Engineer: The surface this nanobody covers is mostly helical, with methionines and aromatic residues alongside polar side chains. It belongs to a tail assembly chaperone from Brachybacterium.

Target: MSQTTAEKAKAAGAKTPGDKKKATSAKVKALQAEAAKGDIVVELRGETFTVHVEAYQQKVSEDYEFMEYSMKGILPLMLDVLLDSADREKLKNLARDEETGLVSPEKMGDLFAELMEAGGQGN

Starting nanobody: QLQLVESGGGLVQAGGSMRLSCAASRNVIISYMGWHRQAPGKQRELVAKIEFALPEYADSVKGRFTISRDNTKNTVYLQMNSLKVEDTAVYYCAAKLLMRDGLYWGQGTQVTVSS

A model of the two together, with the target as the first chain:
Amino acid sequence: MSQTTAEKAKAAGAKTPGDKKKATSAKVKALQAEAAKGDIVVELRGETFTVHVEAYQQKVSEDYEFMEYSMKGILPLMLDVLLDSADREKLKNLARDEETGLVSPEKMGDLFAELMEAGGQGN
Amino acid sequence: QLQLVESGGGLVQAGGSMRLSCAASRNVIISYMGWHRQAPGKQRELVAKIEFALPEYADSVKGRFTISRDNTKNTVYLQMNSLKVEDTAVYYCAAKLLMRDGLYWGQGTQVTVSS
Repeated sequence: MSQTTAEKAKAAGAKTPGDKKKATSAKVKALQAEAAKGDIVVELRGETFTVHVEAYQQKVSEDYEFMEYSMKGILPLMLDVLLDSADREKLKNLARDEETGLVSPEKMGDLFAELMEAGGQGN
Repeated sequence: QLQLVESGGGLVQAGGSMRLSCAASRNVIISYMGWHRQAPGKQRELVAKIEFALPEYADSVKGRFTISRDNTKNTVYLQMNSLKVEDTAVYYCAAKLLMRDGLYWGQGTQVTVSS
């Protein structure tokens, strides 16, 4: 079964030393093309998040109450639109203290800001 | 760092029209996009902005300039009509990321209105 080379290339996302930057860019574009249109894939702290950027912007423009939540920085309501439930749990786990189990609201705010900034790397 | 790519600008006769564009990466959520301008020897001033979905204009351009934003492209446009010599300036795009306070700036595009 001689499919190993193609599978490794897809899994690794890199081909040759001279093509590392191109392969990385192509890998990122392929992941974003697999996401639903208007979504982006972001990596933060070794975790992968699918962020519903277009749905969020549309909701801000269409719903005055949601715009208010966004202006006030009401994170739980914003995250309900931006991330699926699995990714919301993933984000909370990054902010969880392993001894106490408490999820720090301050860390959640910081991680959210980092998540939004990390999306800009894709240009 | 967020990069802003401006386009448009150039020379236009008074009374004419011109459209500026500014694109940010579609991979970010931007809470503020706007245009500022700076004429020689003057302070940079706000021309127009959209913060979230709310447009705001400087008094000097109301009724002549229209700002708009394309939700799908993270792109803001400035339609400038009935241009006056006084509109001559370098026009800068500015943006804020969601939940961040700092402004990111474009490199500017010259708009020159001749009489």

Analyst: Every structure and binding effect we discuss is computed, and none is measured. Numbering runs sequentially along each chain, without an antibody scheme. Each round makes swaps in the parent sequence, the best binder so far.

Engineer: Take F52Y/A53D/L98Q. In CDR2, F52 lies against target V60, M67, S70 and M71, and A53 grazes the surface. In CDR3, L98 meets target Y56, M78 and F112.

Analyst: The combination is predicted to be deleterious, and no reliable pose emerges. Polar glutamine may suit that hydrophobic patch poorly, though the new aspartate could also be responsible.

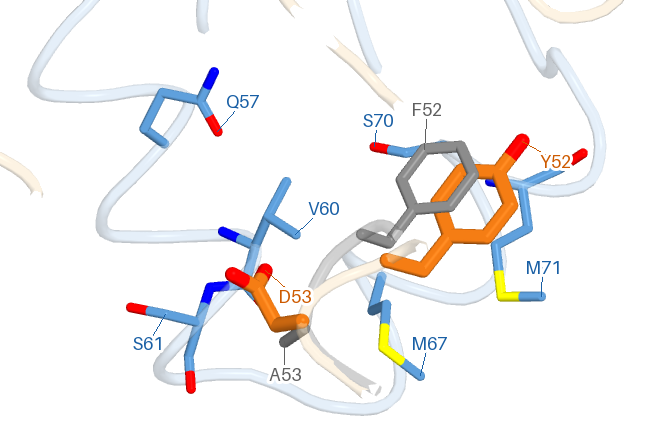
F52Y/A53D overlaid near target V60, S61 and M67, with old side chains gray, new ones orange and target residues blue. Only one of the repeated predictions is pictured each time, with dashes for its possible hydrogen bonds; the description keeps to bonds found in a majority of the models.

Engineer: What about F52V/A53Y, at the same CDR2 positions facing target V60 and M67?

Analyst: The modelled interaction gets weaker, leaving the binder's placement uncertain. Valine may underfill the space the ring occupied, or tyrosine may crowd the alanine's site.

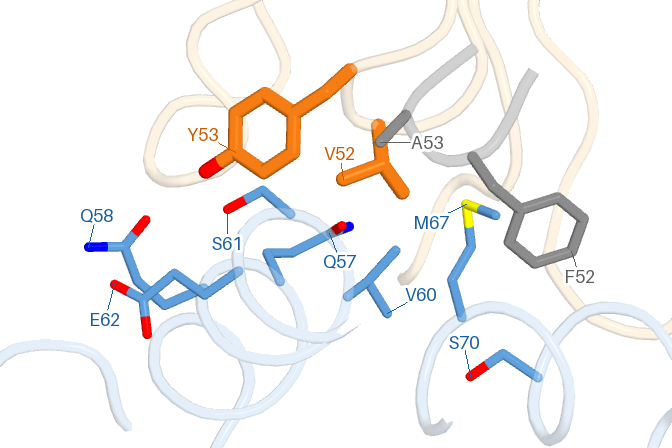
F52V/A53Y overlaid near target V60, S61 and M67.

Engineer: And F52Y alone, adding a hydroxyl to the ring beside target M67 and M71?

Analyst: That is predicted to be neutral. Tyrosine keeps the same partners, suggesting that the site tolerates the hydroxyl. Elsewhere, binder I29 and N71 gain contacts with target Q57, while binder M99 loses target M78. The parent sequence stays.

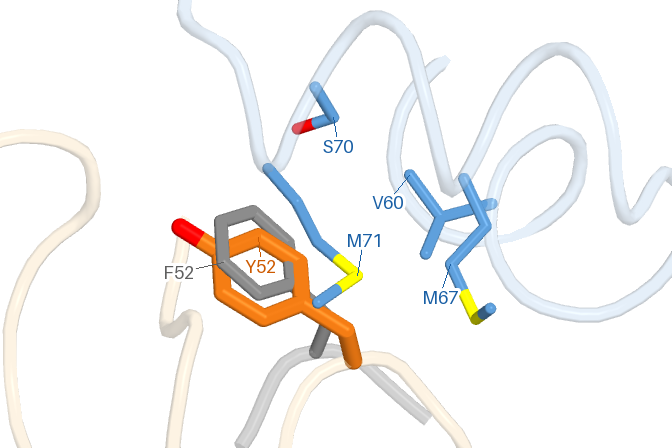
F52Y beside target V60, M67, S70 and M71.

Engineer: V28L/F52Y pairs that swap with one in CDR1, where V28 rests on target G120.

Analyst: The modelled interaction is essentially unchanged. Both residues keep their partners, so the longer leucine apparently finds nothing extra to hold.

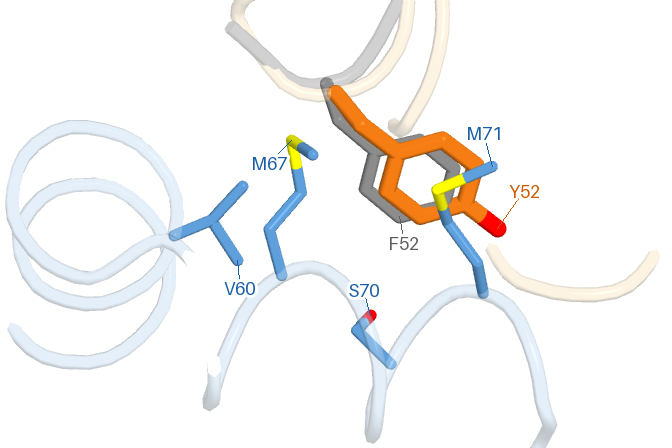
F52Y from the paired swap, with target V60, M67, S70 and M71.

Engineer: How does L98V/R100W fare? Binder L98 sits against target Y56, M78 and F112, while R100 touches target A113 and forms a salt bridge with E117.

Analyst: It is predicted to be deleterious, with no dependable pose. Valine shortens the reach into the hydrophobic patch and tryptophan removes the charge pairing, so either might contribute.

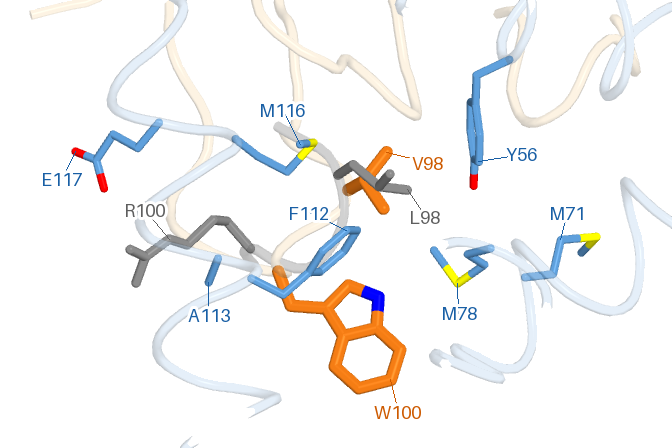
L98V/R100W overlaid near target Y56, M78, F112 and E117.

Engineer: F52L puts an aliphatic side chain where the ring meets target V60, M67, S70 and M71. What happens?

Analyst: The modelled interaction weakens, and the binder cannot be placed with confidence. This single swap suggests that hydrophobicity alone is insufficient here. A broad aromatic face probably fits better against the methionines, whose sulfur atoms interact favorably with rings.

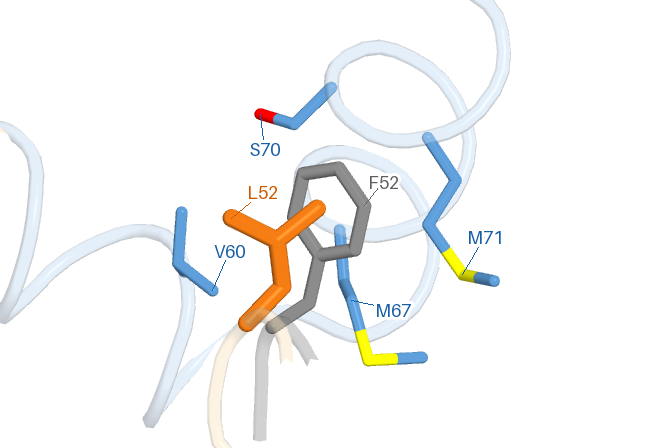
F52L beside target V60, M67, S70 and M71.

Engineer: Consider R26N/N27E/F52I. Besides the ring, it replaces R26, which brushes target V53, and N27, which contacts target I40 and hydrogen-bonds to the backbone of G119.

Analyst: This round is predicted to be deleterious, and its contacts are unresolved. Losing the ring is a plausible cause, but the CDR1 charge changes cannot be separated from it.

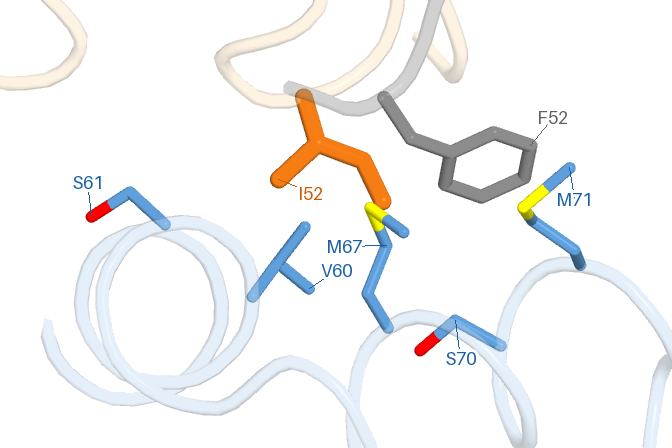
F52I overlaid near target V60, M67 and M71.

Engineer: N27T/F52L also changes the asparagine beside target G119 and the ring beside target M67.

Analyst: The modelled interaction gets weaker, with no settled arrangement. F52L does that by itself, so we learn little about threonine.

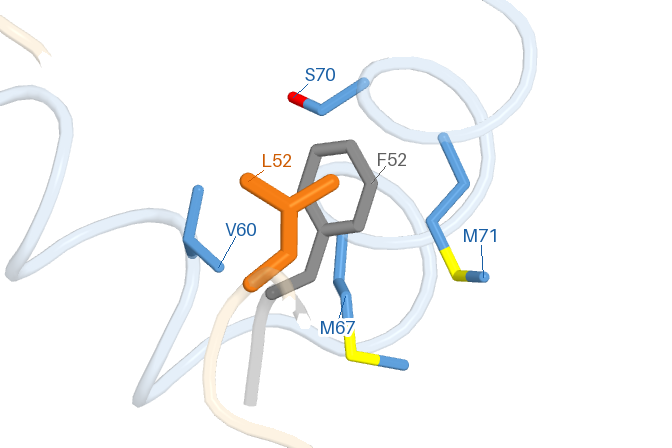
F52L from the paired swap, with target V60, M67, S70 and M71.

Engineer: What does N27G do, removing the side chain next to target I40 and G119?

Analyst: It is predicted to be neutral. Glycine only skims the surface and the hydrogen bond disappears, which suggests that bond contributes little overall.

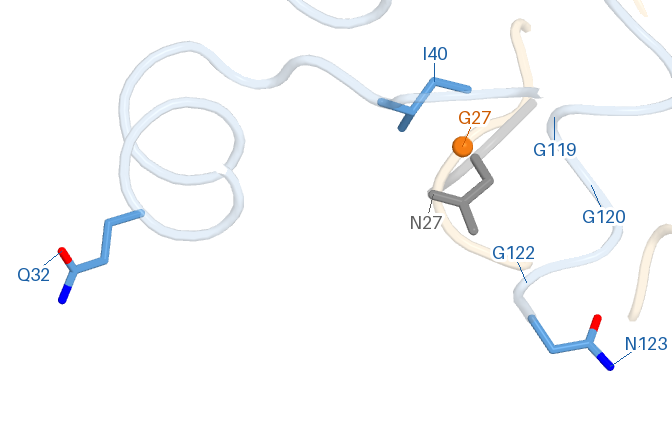
N27G near target I40, G119 and G120.

Engineer: Next is V28Q/I29F/F52M. Binder V28 touches target G120, I29 nestles against target V53, Y56 and M116, and F52 faces target M67 and M71.

Analyst: Together they are predicted to be deleterious, yielding no trustworthy pose. Phenylalanine may be too bulky at 29, and methionine lacks the ring at 52, but no swap is isolated. The starting design remains the parent sequence.

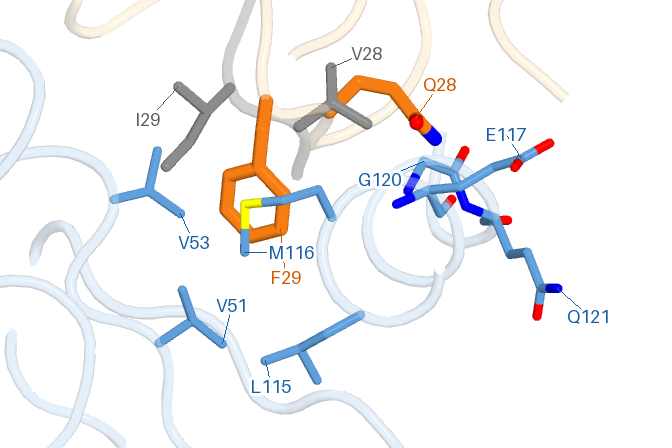
V28Q/I29F overlaid near target V53, M116 and G120.

Engineer: And I30L? That CDR1 isoleucine makes only glancing contact with target Q57.

Analyst: The modelled interaction gets stronger, and I30L enters the parent sequence. The backbone of L30 hydrogen-bonds to target Q57, while binder R26 now contacts target Q121 and G122, bonding to the Q121 backbone. Since these gains don't involve the leucine side chain, it may act by letting the loop settle differently.

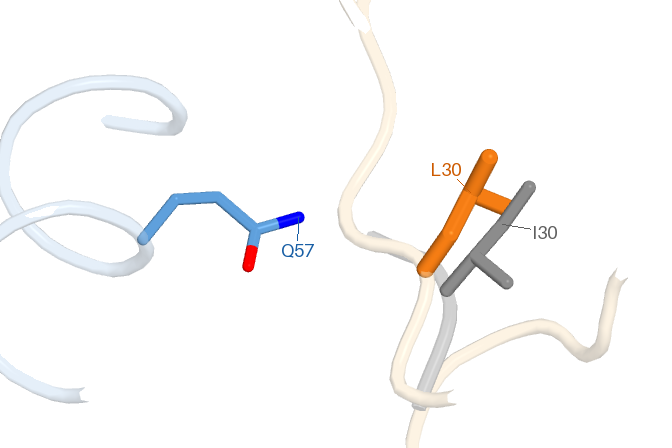
I30L beside target Q57.

Engineer: What about I29V/R100M? In this parent sequence, I29 touches target V53, Y56 and L82, and R100 has its salt bridge to target E117.

Analyst: The pair is predicted to be beneficial and is carried forward. V29 meets target V53, Y56 and M116, and M100 lies along target A113 and E117. Binder N27 gains a hydrogen bond to the target G38 backbone, and framework R69 and N71 bond to target Q57. Meanwhile, R26 loses target Q121 and N27 loses target I40. Nonpolar packing may compensate for the salt bridge, or the smaller valine may reseat CDR1, but neither swap can take sole credit.

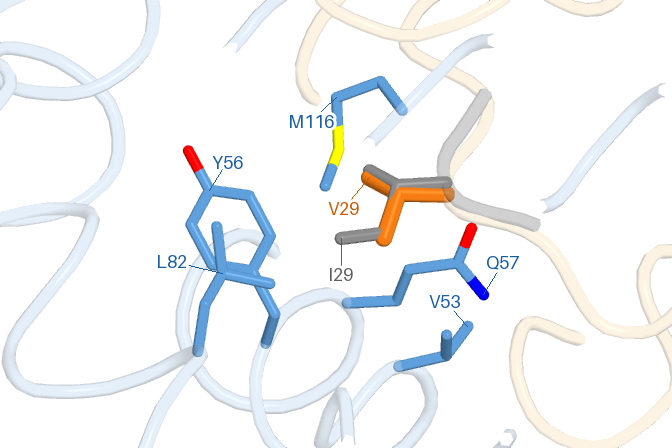
I29V among target V53, Y56, L82 and M116.

Engineer: Then L30G/L97V? The L30 backbone bonds to target Q57, and L97 in CDR3 now rests on target G120.

Analyst: The modelled interaction gets much weaker, and no clear pose remains, so both leucines stay. Glycine could still make a backbone bond but may loosen the loop, while valine may fall short of the surface.

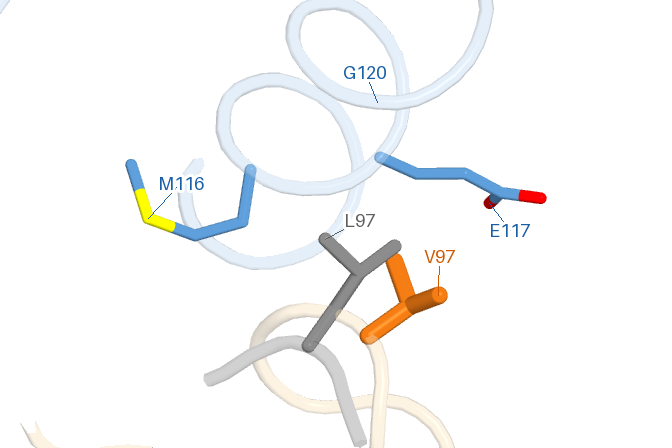
L97V overlaid near target M116, E117 and G120.

Engineer: D101E/G102D/L103F changes CDR3 residues that have no consistent contact with the target. What follows?

Analyst: The set is predicted to be beneficial and joins the parent sequence. The new residues make no lasting target contact either, so the contacts don't explain the gain.

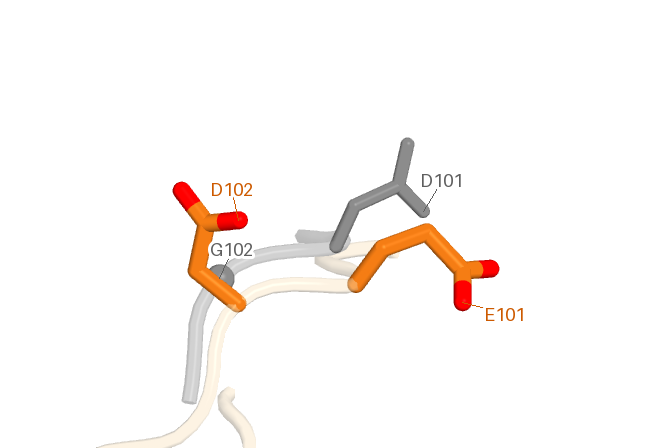
D101E/G102D, with no target residue close enough to be drawn.

Engineer: How about A53Y/L97V/L98I? Binder A53 now sits against target V60 and S61, L97 grazes target M116 and E117, and L98 contacts target Y56, M78, F112 and M116.

Analyst: That is predicted to be strongly deleterious, with no credible placement, and it is dropped. Tyrosine may crowd a snug site, and the beta-branched residues may fit CDR3 poorly. Their separate effects are unknown.

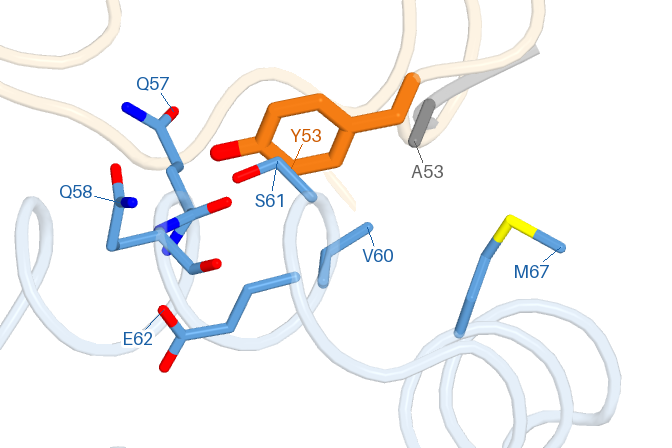
A53Y overlaid near target Q57, V60 and S61.

Engineer: And N27I? The asparagine currently touches target V53 and hydrogen-bonds to the target G38 backbone.

Analyst: The modelled interaction stays about the same, and N27 is retained. Isoleucine lies against target G38 and V53 without the bond, again suggesting a tolerant position.

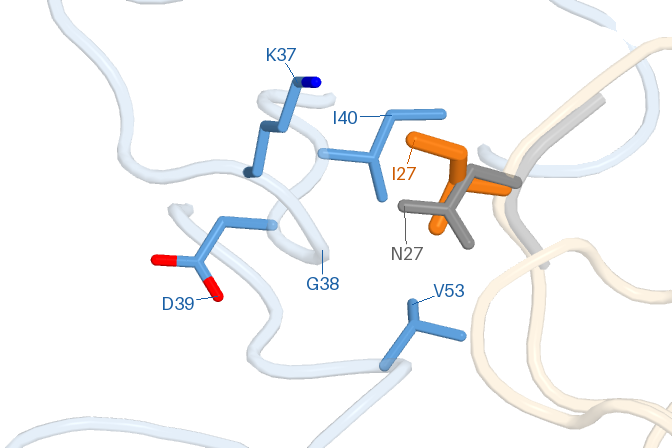
N27I near target G38, I40 and V53.

Engineer: Which design comes out best overall?

Analyst: The one carrying I29V/I30L/R100M/D101E/G102D/L103F. Its modelled interaction is much stronger than the starting design's, though confidence in the interface is only moderate.

Final nanobody: QLQLVESGGGLVQAGGSMRLSCAASRNVVLSYMGWHRQAPGKQRELVAKIEFALPEYADSVKGRFTISRDNTKNTVYLQMNSLKVEDTAVYYCAAKLLMMEDFYWGQGTQVTVSS

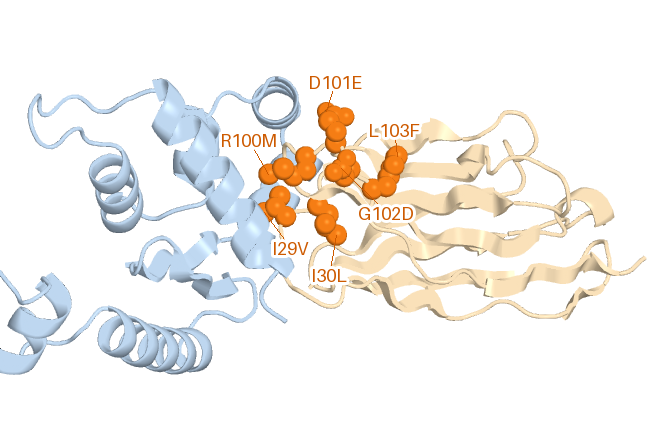
The final complex, with the target pale blue, the binder pale orange and side chains that differ from the start as orange spheres.

Engineer: So what does this target want from a binder?

Analyst: The predictions favor an aromatic ring at binder position 52, either phenylalanine or tyrosine, against target M67, S70 and M71. They also favor a hydrophobic CDR3 stretch, with L98 and M99 on target M78 and F112, and M100 along target A113 and E117. In CDR1, they favor a compact aliphatic residue at 29 against target V53 and Y56, and leucine at 30, whose backbone joins framework R69, N71 and N74 in hydrogen-bonding to target Q57. Binder position 27 accepts glycine or isoleucine, and 28 accepts leucine. E101, D102 and F103 are favored as a group, for unclear reasons.

The clearest thing to avoid is losing the ring at 52. Bulk or charge at 53, a ring at 29, glycine at 30 and replacements for L97 or L98 also look unfavorable, though that evidence comes only from combined swaps.